The target is a bacterial L-dopachrome isomerase: MPLISLKTSVEIPENKREALLSELSKIVAESTGKPEQYVMAIIETADFMMGGHPSMAAFADVRGIGGINRETNAKISEKLCALLESRLSISPQRVYINFTDIPASNWGCNGSTFG

The starting design is a 94-residue minibinder: GLSAADRAAAPQLTKELAAMSPEQVKLVVRGEGSPENERRLALLQKLMRPNANNSEEYLEFLAEKIREAGGRKLVLDEYLEIFVEYLREEEASQ

Co-folded model of the target and the binder:
């Protein structure tokens, strides 16, 4: 069950949110090789301070049951930074990403866990 | 990084922006009203990146504009308008 949860200082106009969510979901599915039907994508706008400056920035939390490794993480980082630069003009230098491999028993779904 | 073509085109874009009305600038930052504005927007976005990374002057200018917004989150168009204003002030100071 992969998750990408994106926070950014840039407000996303209502008519562009679904397209951006879809692109995030596809990046994760393609990079991990997991079926997109299992991907959850979230976007939030938040106040940022980075390097003492409130300029455009983003933070993404990427989690999955497997599929979190050096090669996959590098693909996601490259594609996410390119997307955010293309769609929101956020510099890759101001994009940070955490990657967390989650044991199946630590991921709840439908009143139970995967493990 | 900026291509050689992008670096060569930047001075002309700055001069064009300096001559525009606020309404014309809004069309540029939205990529609307002509194919030329689509090209202007693409270049403007590329120019904003190194300034956001390396220009304390621009970052200070931007921080003031964000404070003036009083906590309202800005869309990309508004960030681009702020960058245009910064470029116009630099052009006017020369």
């Amino acid at each position: 069950m992969p998750l990408i949860s994106l926070k950014t200082s840039v407000e996303i106009p209502e008519n562009k949110r679904e397209a951006l969510l879809s692109e995030l979901s596809k990046i994760v599915a393609e990079s991990t090789g997991k079926p997109e039907q299992y991907v959850m994508a979230i976007i939030e706008t938040a106040d940022f301070m980075m390097g003492g400056h409130p300029s455009m920035a983003a933070f993404a939390d990427v989690r999955g049951i497997g599929g979190i490794n050096r090669e996959t993480n590098a693909k996601i980082s490259e594609k996410l930074c390119a997307l955010l630069e293309s769609r929101l003009s956020i510099s890759p230098q101001r994009v940070y990403i955490n990657f967390t491999d989650i044991p199946a028993s630590n991921w709840g779904c439908n009143g139970s866990t995967f493990g | 990084g900026l291509s050689a073509a992008d670096r060569a085109a930047a001075p002309q874009l700055t001069k064009e922006l300096a001559a525009m009305s606020p309404e014309q600038v809004k069309l540029v930052v939205r990529g609307e009203g002509s194919p030329e504005n689509e090209r202007r927007l693409a270049l403007l976005q590329k120019l904003m990146r190194p300034n956001a990374n390396n220009s304390e002057e621009y970052l200070e200018f931007l921080a003031e504009k964000i404070r003036e917004a009083g906590g309202r989150k800005l869309v990309l168009d508004e960030y681009l308008e702020i960058f245009v204003e910064y470029l116009r002030e630099e052009e006017a100071s020369q």

The site is mostly loop. It takes in the target's Ser9 to Pro13, the strand running into Asp47, the stretch from Gly52 to Met56, and a helix end and loop from Glu85 to Arg94. The binder meets it with helices 3, 4 and 5 and the loop joining the last two. All structures and binding effects here are predictions, not measurements, and they may be mistaken. Each step swaps binder residues in the incumbent, the best design so far.

The first step pairs Met48Thr with Lys73Arg. Met48, in helix 3, rests on the target's Met56, while the loop residue Lys73 lies along target Thr45 and Ala46 and makes a salt bridge to Asp47. One would expect this variant to bind far more weakly than the starting design. It has no reliable docked position. Threonine may be too short to reach the target methionine, but the two swaps cannot be separated.

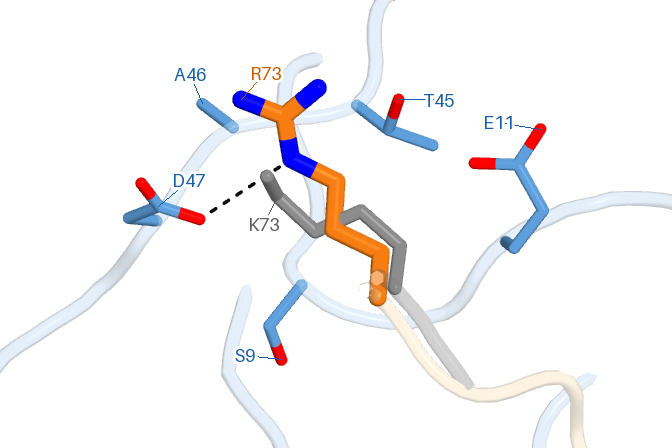
Lys73Arg near the target's Thr45, Ala46 and Asp47, with the old side chain gray, the new one orange and target residues blue. Throughout, dashed lines are the polar contacts of just the one model drawn; the text goes by what most predictions agree on, which may be fewer bonds.

Next come Asn53Asp and Glu64Arg. Asn53, in helix 3, hydrogen-bonds to the target's Ser91 and leans on its Gln93; Glu64, in helix 4, has no lasting target contact. Predicted binding is much higher, and this becomes the incumbent. Asp53 keeps both contacts and Arg64 makes none, while the binder's Ile66 and Arg67 pick up target Ser55 and Pro54, respectively, and a few other contacts fade. A carboxylate may accept the serine's hydrogen bond better, or helix 4 may have resettled; neither swap can claim the credit alone.

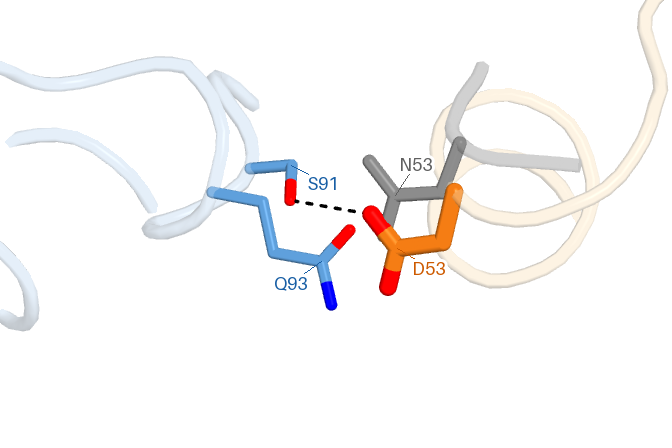
Asn53Asp beside the target's Ser91 and Gln93.

Glu60Tyr arrives with Tyr79Met. Glu60, in helix 4, only grazes the target's His53. Tyr79, in helix 5, sits against target Val10 and Met56 and hydrogen-bonds to the backbone of Ser9. The modelled binder holds on far more loosely than the incumbent and finds no convincing placement. I suspect the loss of the tyrosine's ring and hydroxyl, though Tyr60 could contribute.

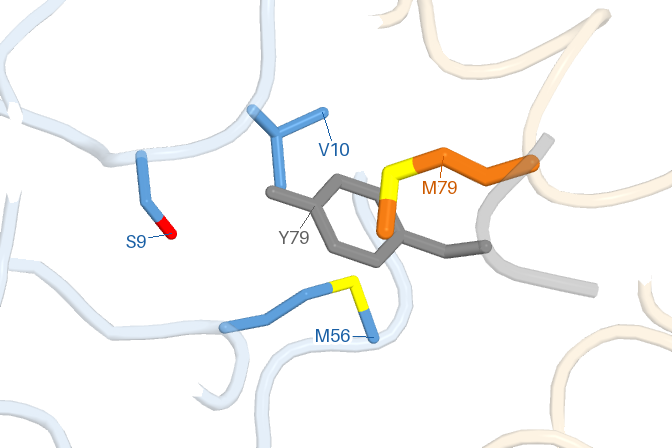
Tyr79Met with the target's Ser9, Val10 and Met56.

The following step combines Gln45His and Val75Trp. Gln45, in helix 3, hydrogen-bonds to the target's Ser89, and the loop residue Val75 nestles against target Glu11 and Pro13. Binding-wise, the variant is predicted to be badly impaired. The model cannot dock it with any certainty. An indole may not fit in valine's space, although the histidine could also disturb the serine bond.

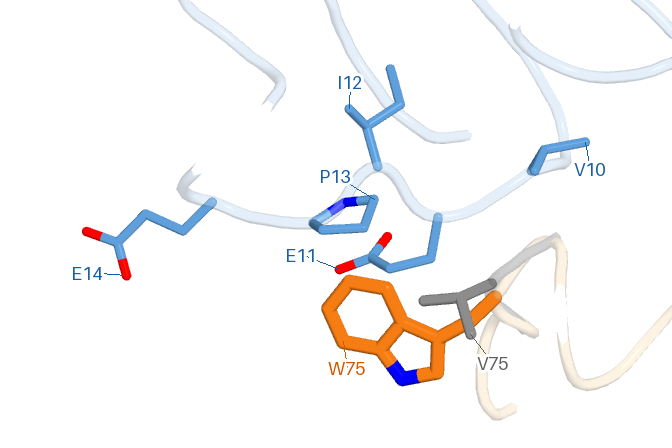
Val75Trp beside the target's Val10 to Glu14.

Tyr58Phe and Leu59Arg both fall in helix 4, where Tyr58 stays clear of the target and Leu59 just brushes its Arg94. From what the model says, the pair likely diminishes binding a great deal. Neither new residue engages the target, and the binder's Ile66 loses target Ser55. Repulsion between the two arginines is plausible, but so is a change within the binder when the hydroxyl goes.

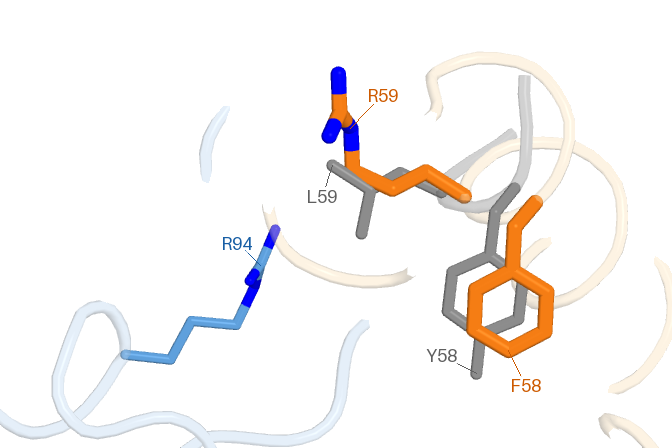
Leu59Arg and Tyr58Phe, shown with the target's Arg94.

Leu62Gln replaces a helix 4 residue that skims the target's Met56. I'd call it neutral for predicted binding, and the incumbent stays. Gln62 lies against target Ser55 and Met56, hydrogen-bonding to the serine and to the methionine's backbone. However, the binder's Ile66 and Arg67 each give up a contact and Tyr79 loses its hydrogen bond, so gains and losses may simply cancel.

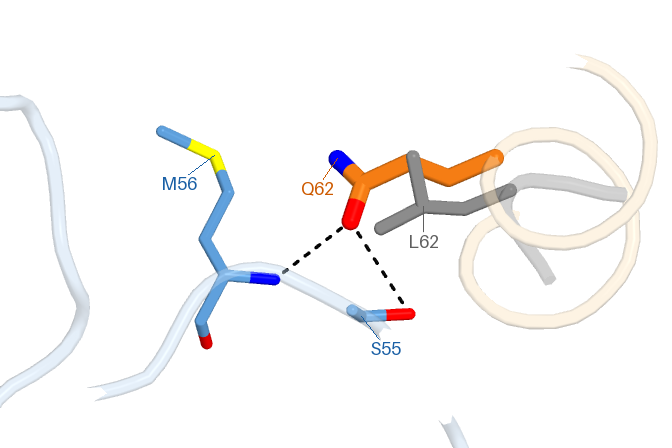
Leu62Gln next to the target's Ser55 and Met56.

Leu62Phe is then tried with Val75Trp, altering both that light touch on target Met56 and the valine's seat on target Glu11 and Pro13. One would expect much weaker binding than the incumbent's. No dependable complex emerges. Both variants carrying Trp75 behave this way, which suggests crowding there, but it is never tested alone.

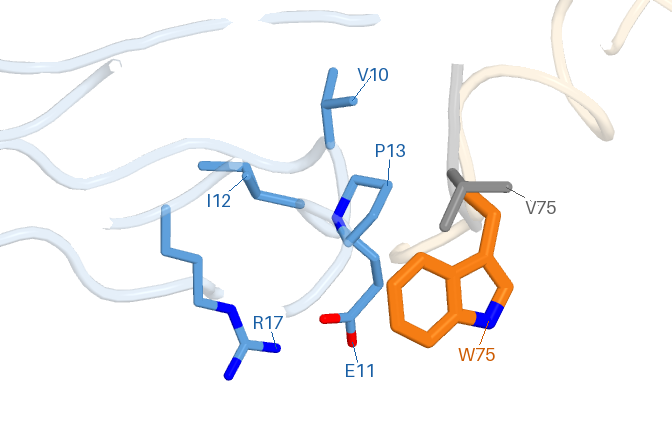
Val75Trp near the target's Val10 to Pro13 and Arg17.

Leu74Ile changes a loop residue whose link to the target is a main-chain hydrogen bond with the backbone of Glu11. For this swap, computed binding is sharply lower. The bond survives, but the binder's Ile66 and Arg67 slip off target Ser55 and Pro54. Those losses also occur with Gln62, so they are an incomplete explanation. Perhaps isoleucine's branch next to the backbone strains the loop.

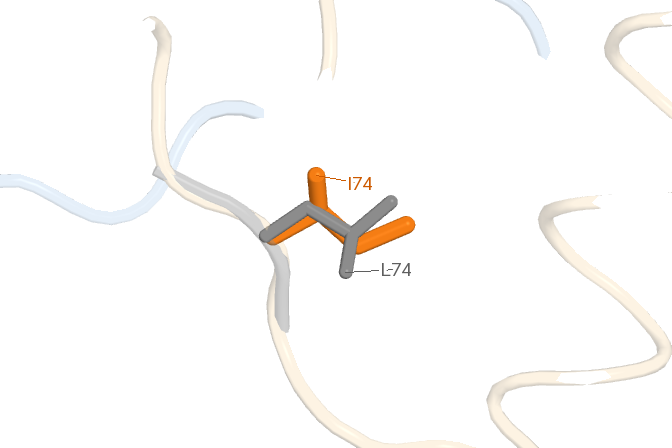
Leu74Ile, with no target residue near enough to draw.

Val75Thr puts a hydroxyl in place of one methyl on the side chain facing the target's Glu11 and Pro13. After this swap, the binder is predicted to hold on more loosely than the incumbent. Thr75 keeps the glutamate but loses the proline, and the hydrogen bonds from helix 3 to target Ser89 and Ser91 disappear. Since the shape hardly changes, I infer that this spot prefers a nonpolar surface.

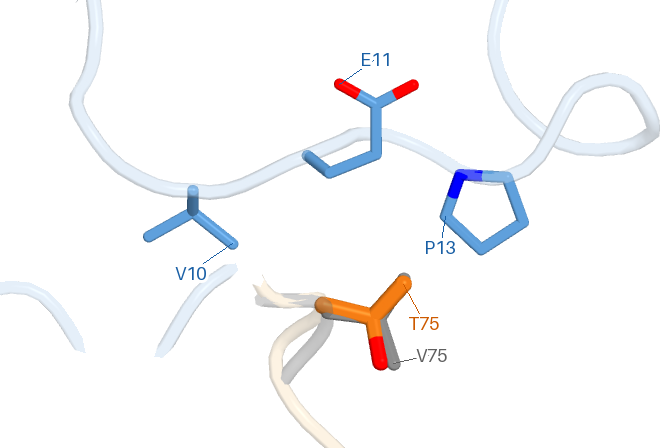
Val75Thr against the target's Val10, Glu11 and Pro13.

Thr14Ile lies in helix 1, where the threonine makes no regular contact with the target. Predicted binding is essentially unchanged, and the swap is not kept. The contacts stay as they were, as seems reasonable for a position outside the interface.

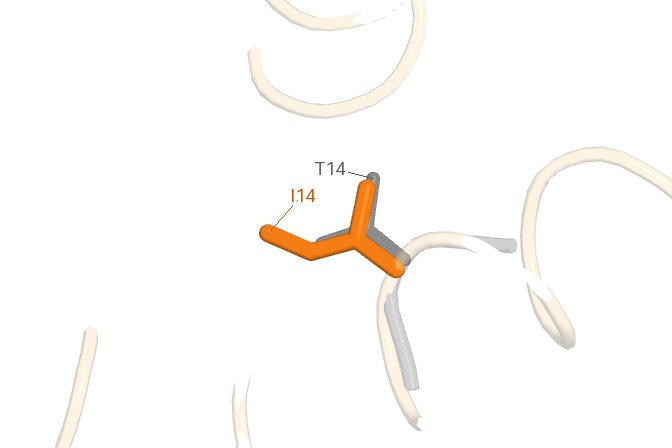
Thr14Ile, with no target residue within drawing range.

Leu76Trp alters the helix 5 residue that rests on the target's Leu88. The model suggests that it greatly diminishes binding. No trustworthy binding arrangement is found. Two leucines can make a snug hydrophobic contact, and a broad, rigid indole probably holds the surfaces apart.

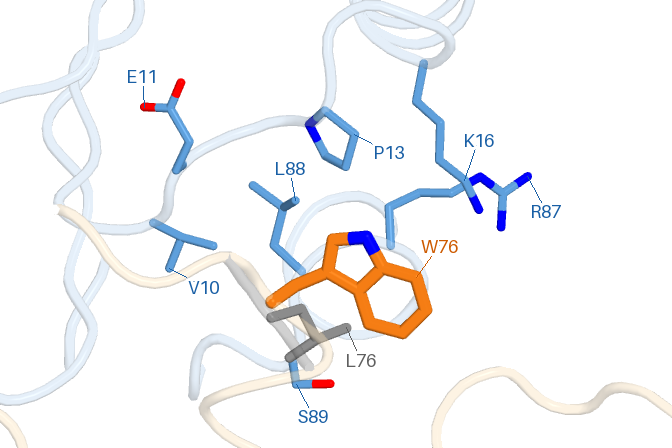
Leu76Trp among target residues including Val10, Pro13 and Leu88.

Glu91Ala removes a charge from helix 5, at a position that does not engage the target. I'd call this one a draw in predicted binding, so the incumbent stands. Alanine makes no contact either, and presumably supports the helix well enough.

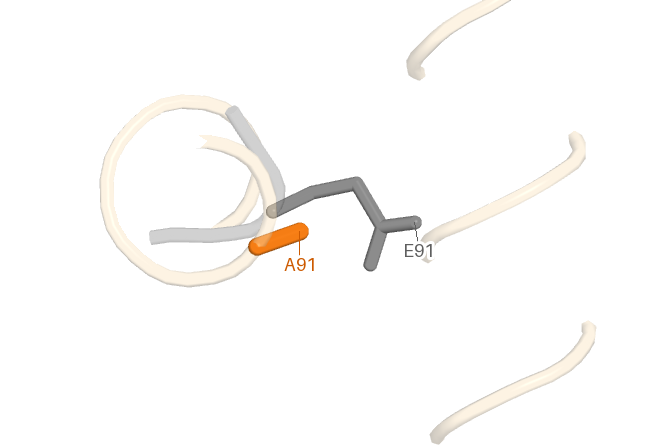
Glu91Ala, with no target residue close enough to show.

Lys73Arg returns, now with Val75Ala. Lys73 touches the target's Glu11, Thr45 and Ala46 and pairs with its Asp47, while Val75 covers target Glu11 and Pro13. One would expect this variant to bind more weakly than the incumbent. Arg73 leaves the glutamate but keeps the salt bridge and adds a hydrogen bond to the target's Thr45 backbone. Ala75 scarcely reaches target Val10 and Glu11. Lost packing looks the likelier cause, though the arginine is not cleared.

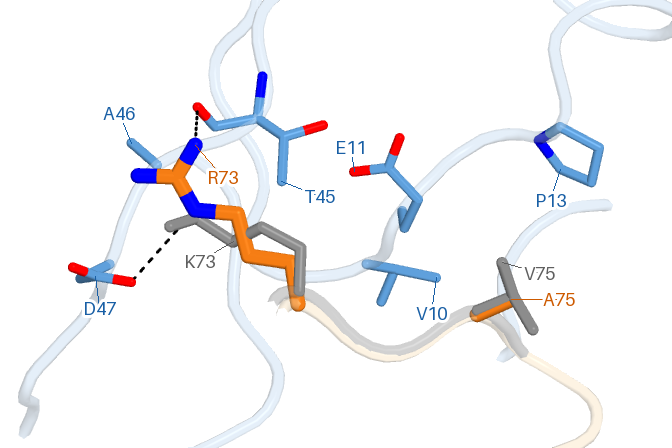
Lys73Arg and Val75Ala with the target's Val10, Glu11, Pro13 and Thr45 to Asp47.

Pro50Glu sits in helix 3, where the proline has no persistent target contact. Computed binding is much higher, and this variant takes over as the incumbent, carrying Asp53 and Arg64 with it. Glu50 makes no contact itself. Next door, the binder's Arg49 leaves target Pro92 and hydrogen-bonds to target Ser89, while the binder's Gln45 now merely rests on that serine. Proline lacks the amide hydrogen that a helix uses, so replacing it may let this segment sit better.

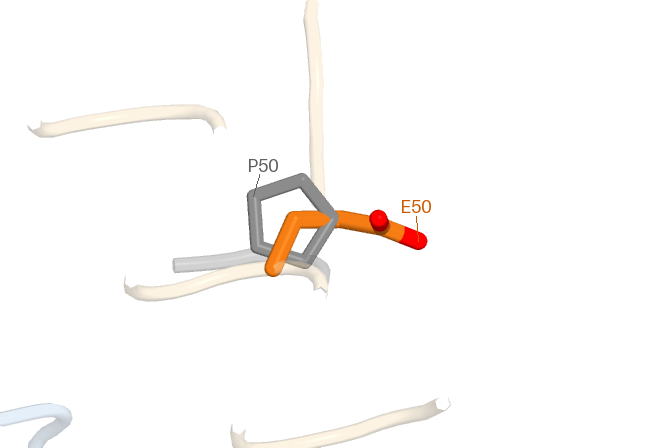
Pro50Glu, with no target residue sufficiently near to be drawn.

Tyr79Glu replaces the side chain that spans the target's Val10 and Met56 and bonds to its Ser9 backbone. The binder is now expected to hold on far more loosely than the incumbent. It has no credible docked position. Glutamate would put a charge against nonpolar groups, and, like methionine earlier, it supplies neither the ring nor the hydroxyl donor.

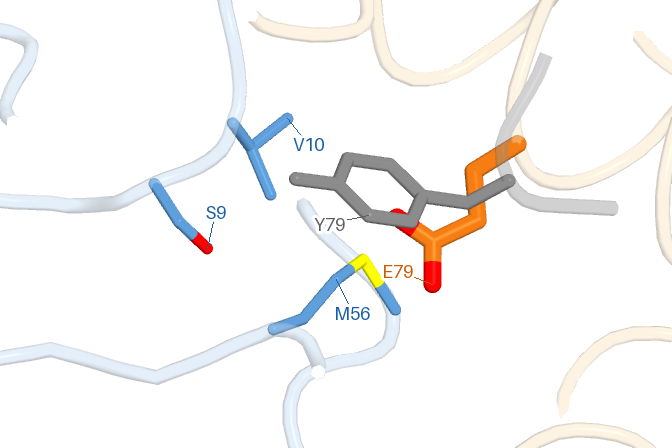
Tyr79Glu facing the target's Ser9, Val10 and Met56.

Leu62Phe is paired with Lys73Ala. The leucine is only glancingly against target Met56; the lysine contacts target Glu11, Thr45 and Ala46 and makes the Asp47 salt bridge. In the prediction, binding is severely impaired. Phe62 spreads over target Pro54, Ser55 and Met56, and the binder's Ile66 loses that serine. Ala73 touches target Ser9 and has a main-chain hydrogen bond to Asp47, but the charge pair is gone. That loss could explain the result, although both Phe62 variants fare poorly and the ring may share the blame.

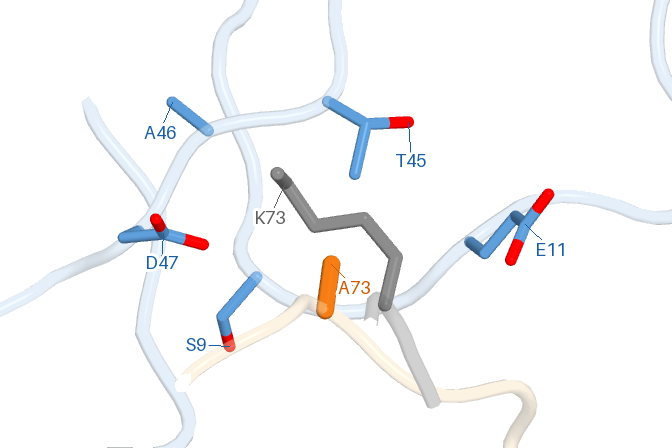
Lys73Ala with the target's Ser9, Glu11 and Thr45 to Asp47.

The best design overall carries Pro50Glu, Asn53Asp and Glu64Arg. It is predicted to bind far better than the start, with a confidently modelled interface: GLSAADRAAAPQLTKELAAMSPEQVKLVVRGEGSPENERRLALLQKLMRENADNSEEYLEFLARKIREAGGRKLVLDEYLEIFVEYLREEEASQ

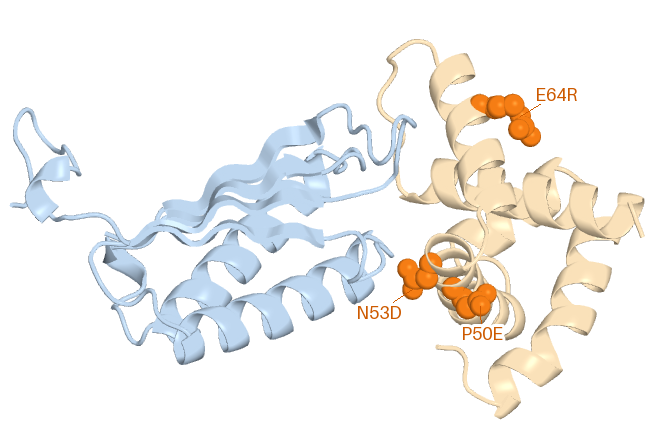
The whole final complex, with the target pale blue, the binder pale orange and the side chains that differ from the start as orange spheres.

The predictions favor a closely fitted binder loop and helix 5. That means a long, positive side chain at 73 for the target's Asp47, leucine at 74 with its backbone bonded to target Glu11, and a compact nonpolar valine at 75. Leucine at 76 suits target Leu88, and tyrosine at 79 both covers target Val10 and Met56 and bonds to the Ser9 backbone.

In helix 3, the favored design has Met48 on target Met56, Arg49 pairing with target Glu85 and bonding to Ser89, and Asp53 bonding to target Ser91 and Gln93, with glutamate in place of proline at 50. From helix 4, Ala63, Ile66 and Arg67 gather around target Pro54. Several of these preferences rest only on paired swaps or on modelled contacts.

The predictions argue against tryptophan at 76 and probably 75, a smaller or more polar residue at 75, isoleucine at 74 and a charge at 79. They also caution against counting on new contacts alone: those made at 62 bring no predicted gain, whereas removing a proline with no steady contact brings a large one.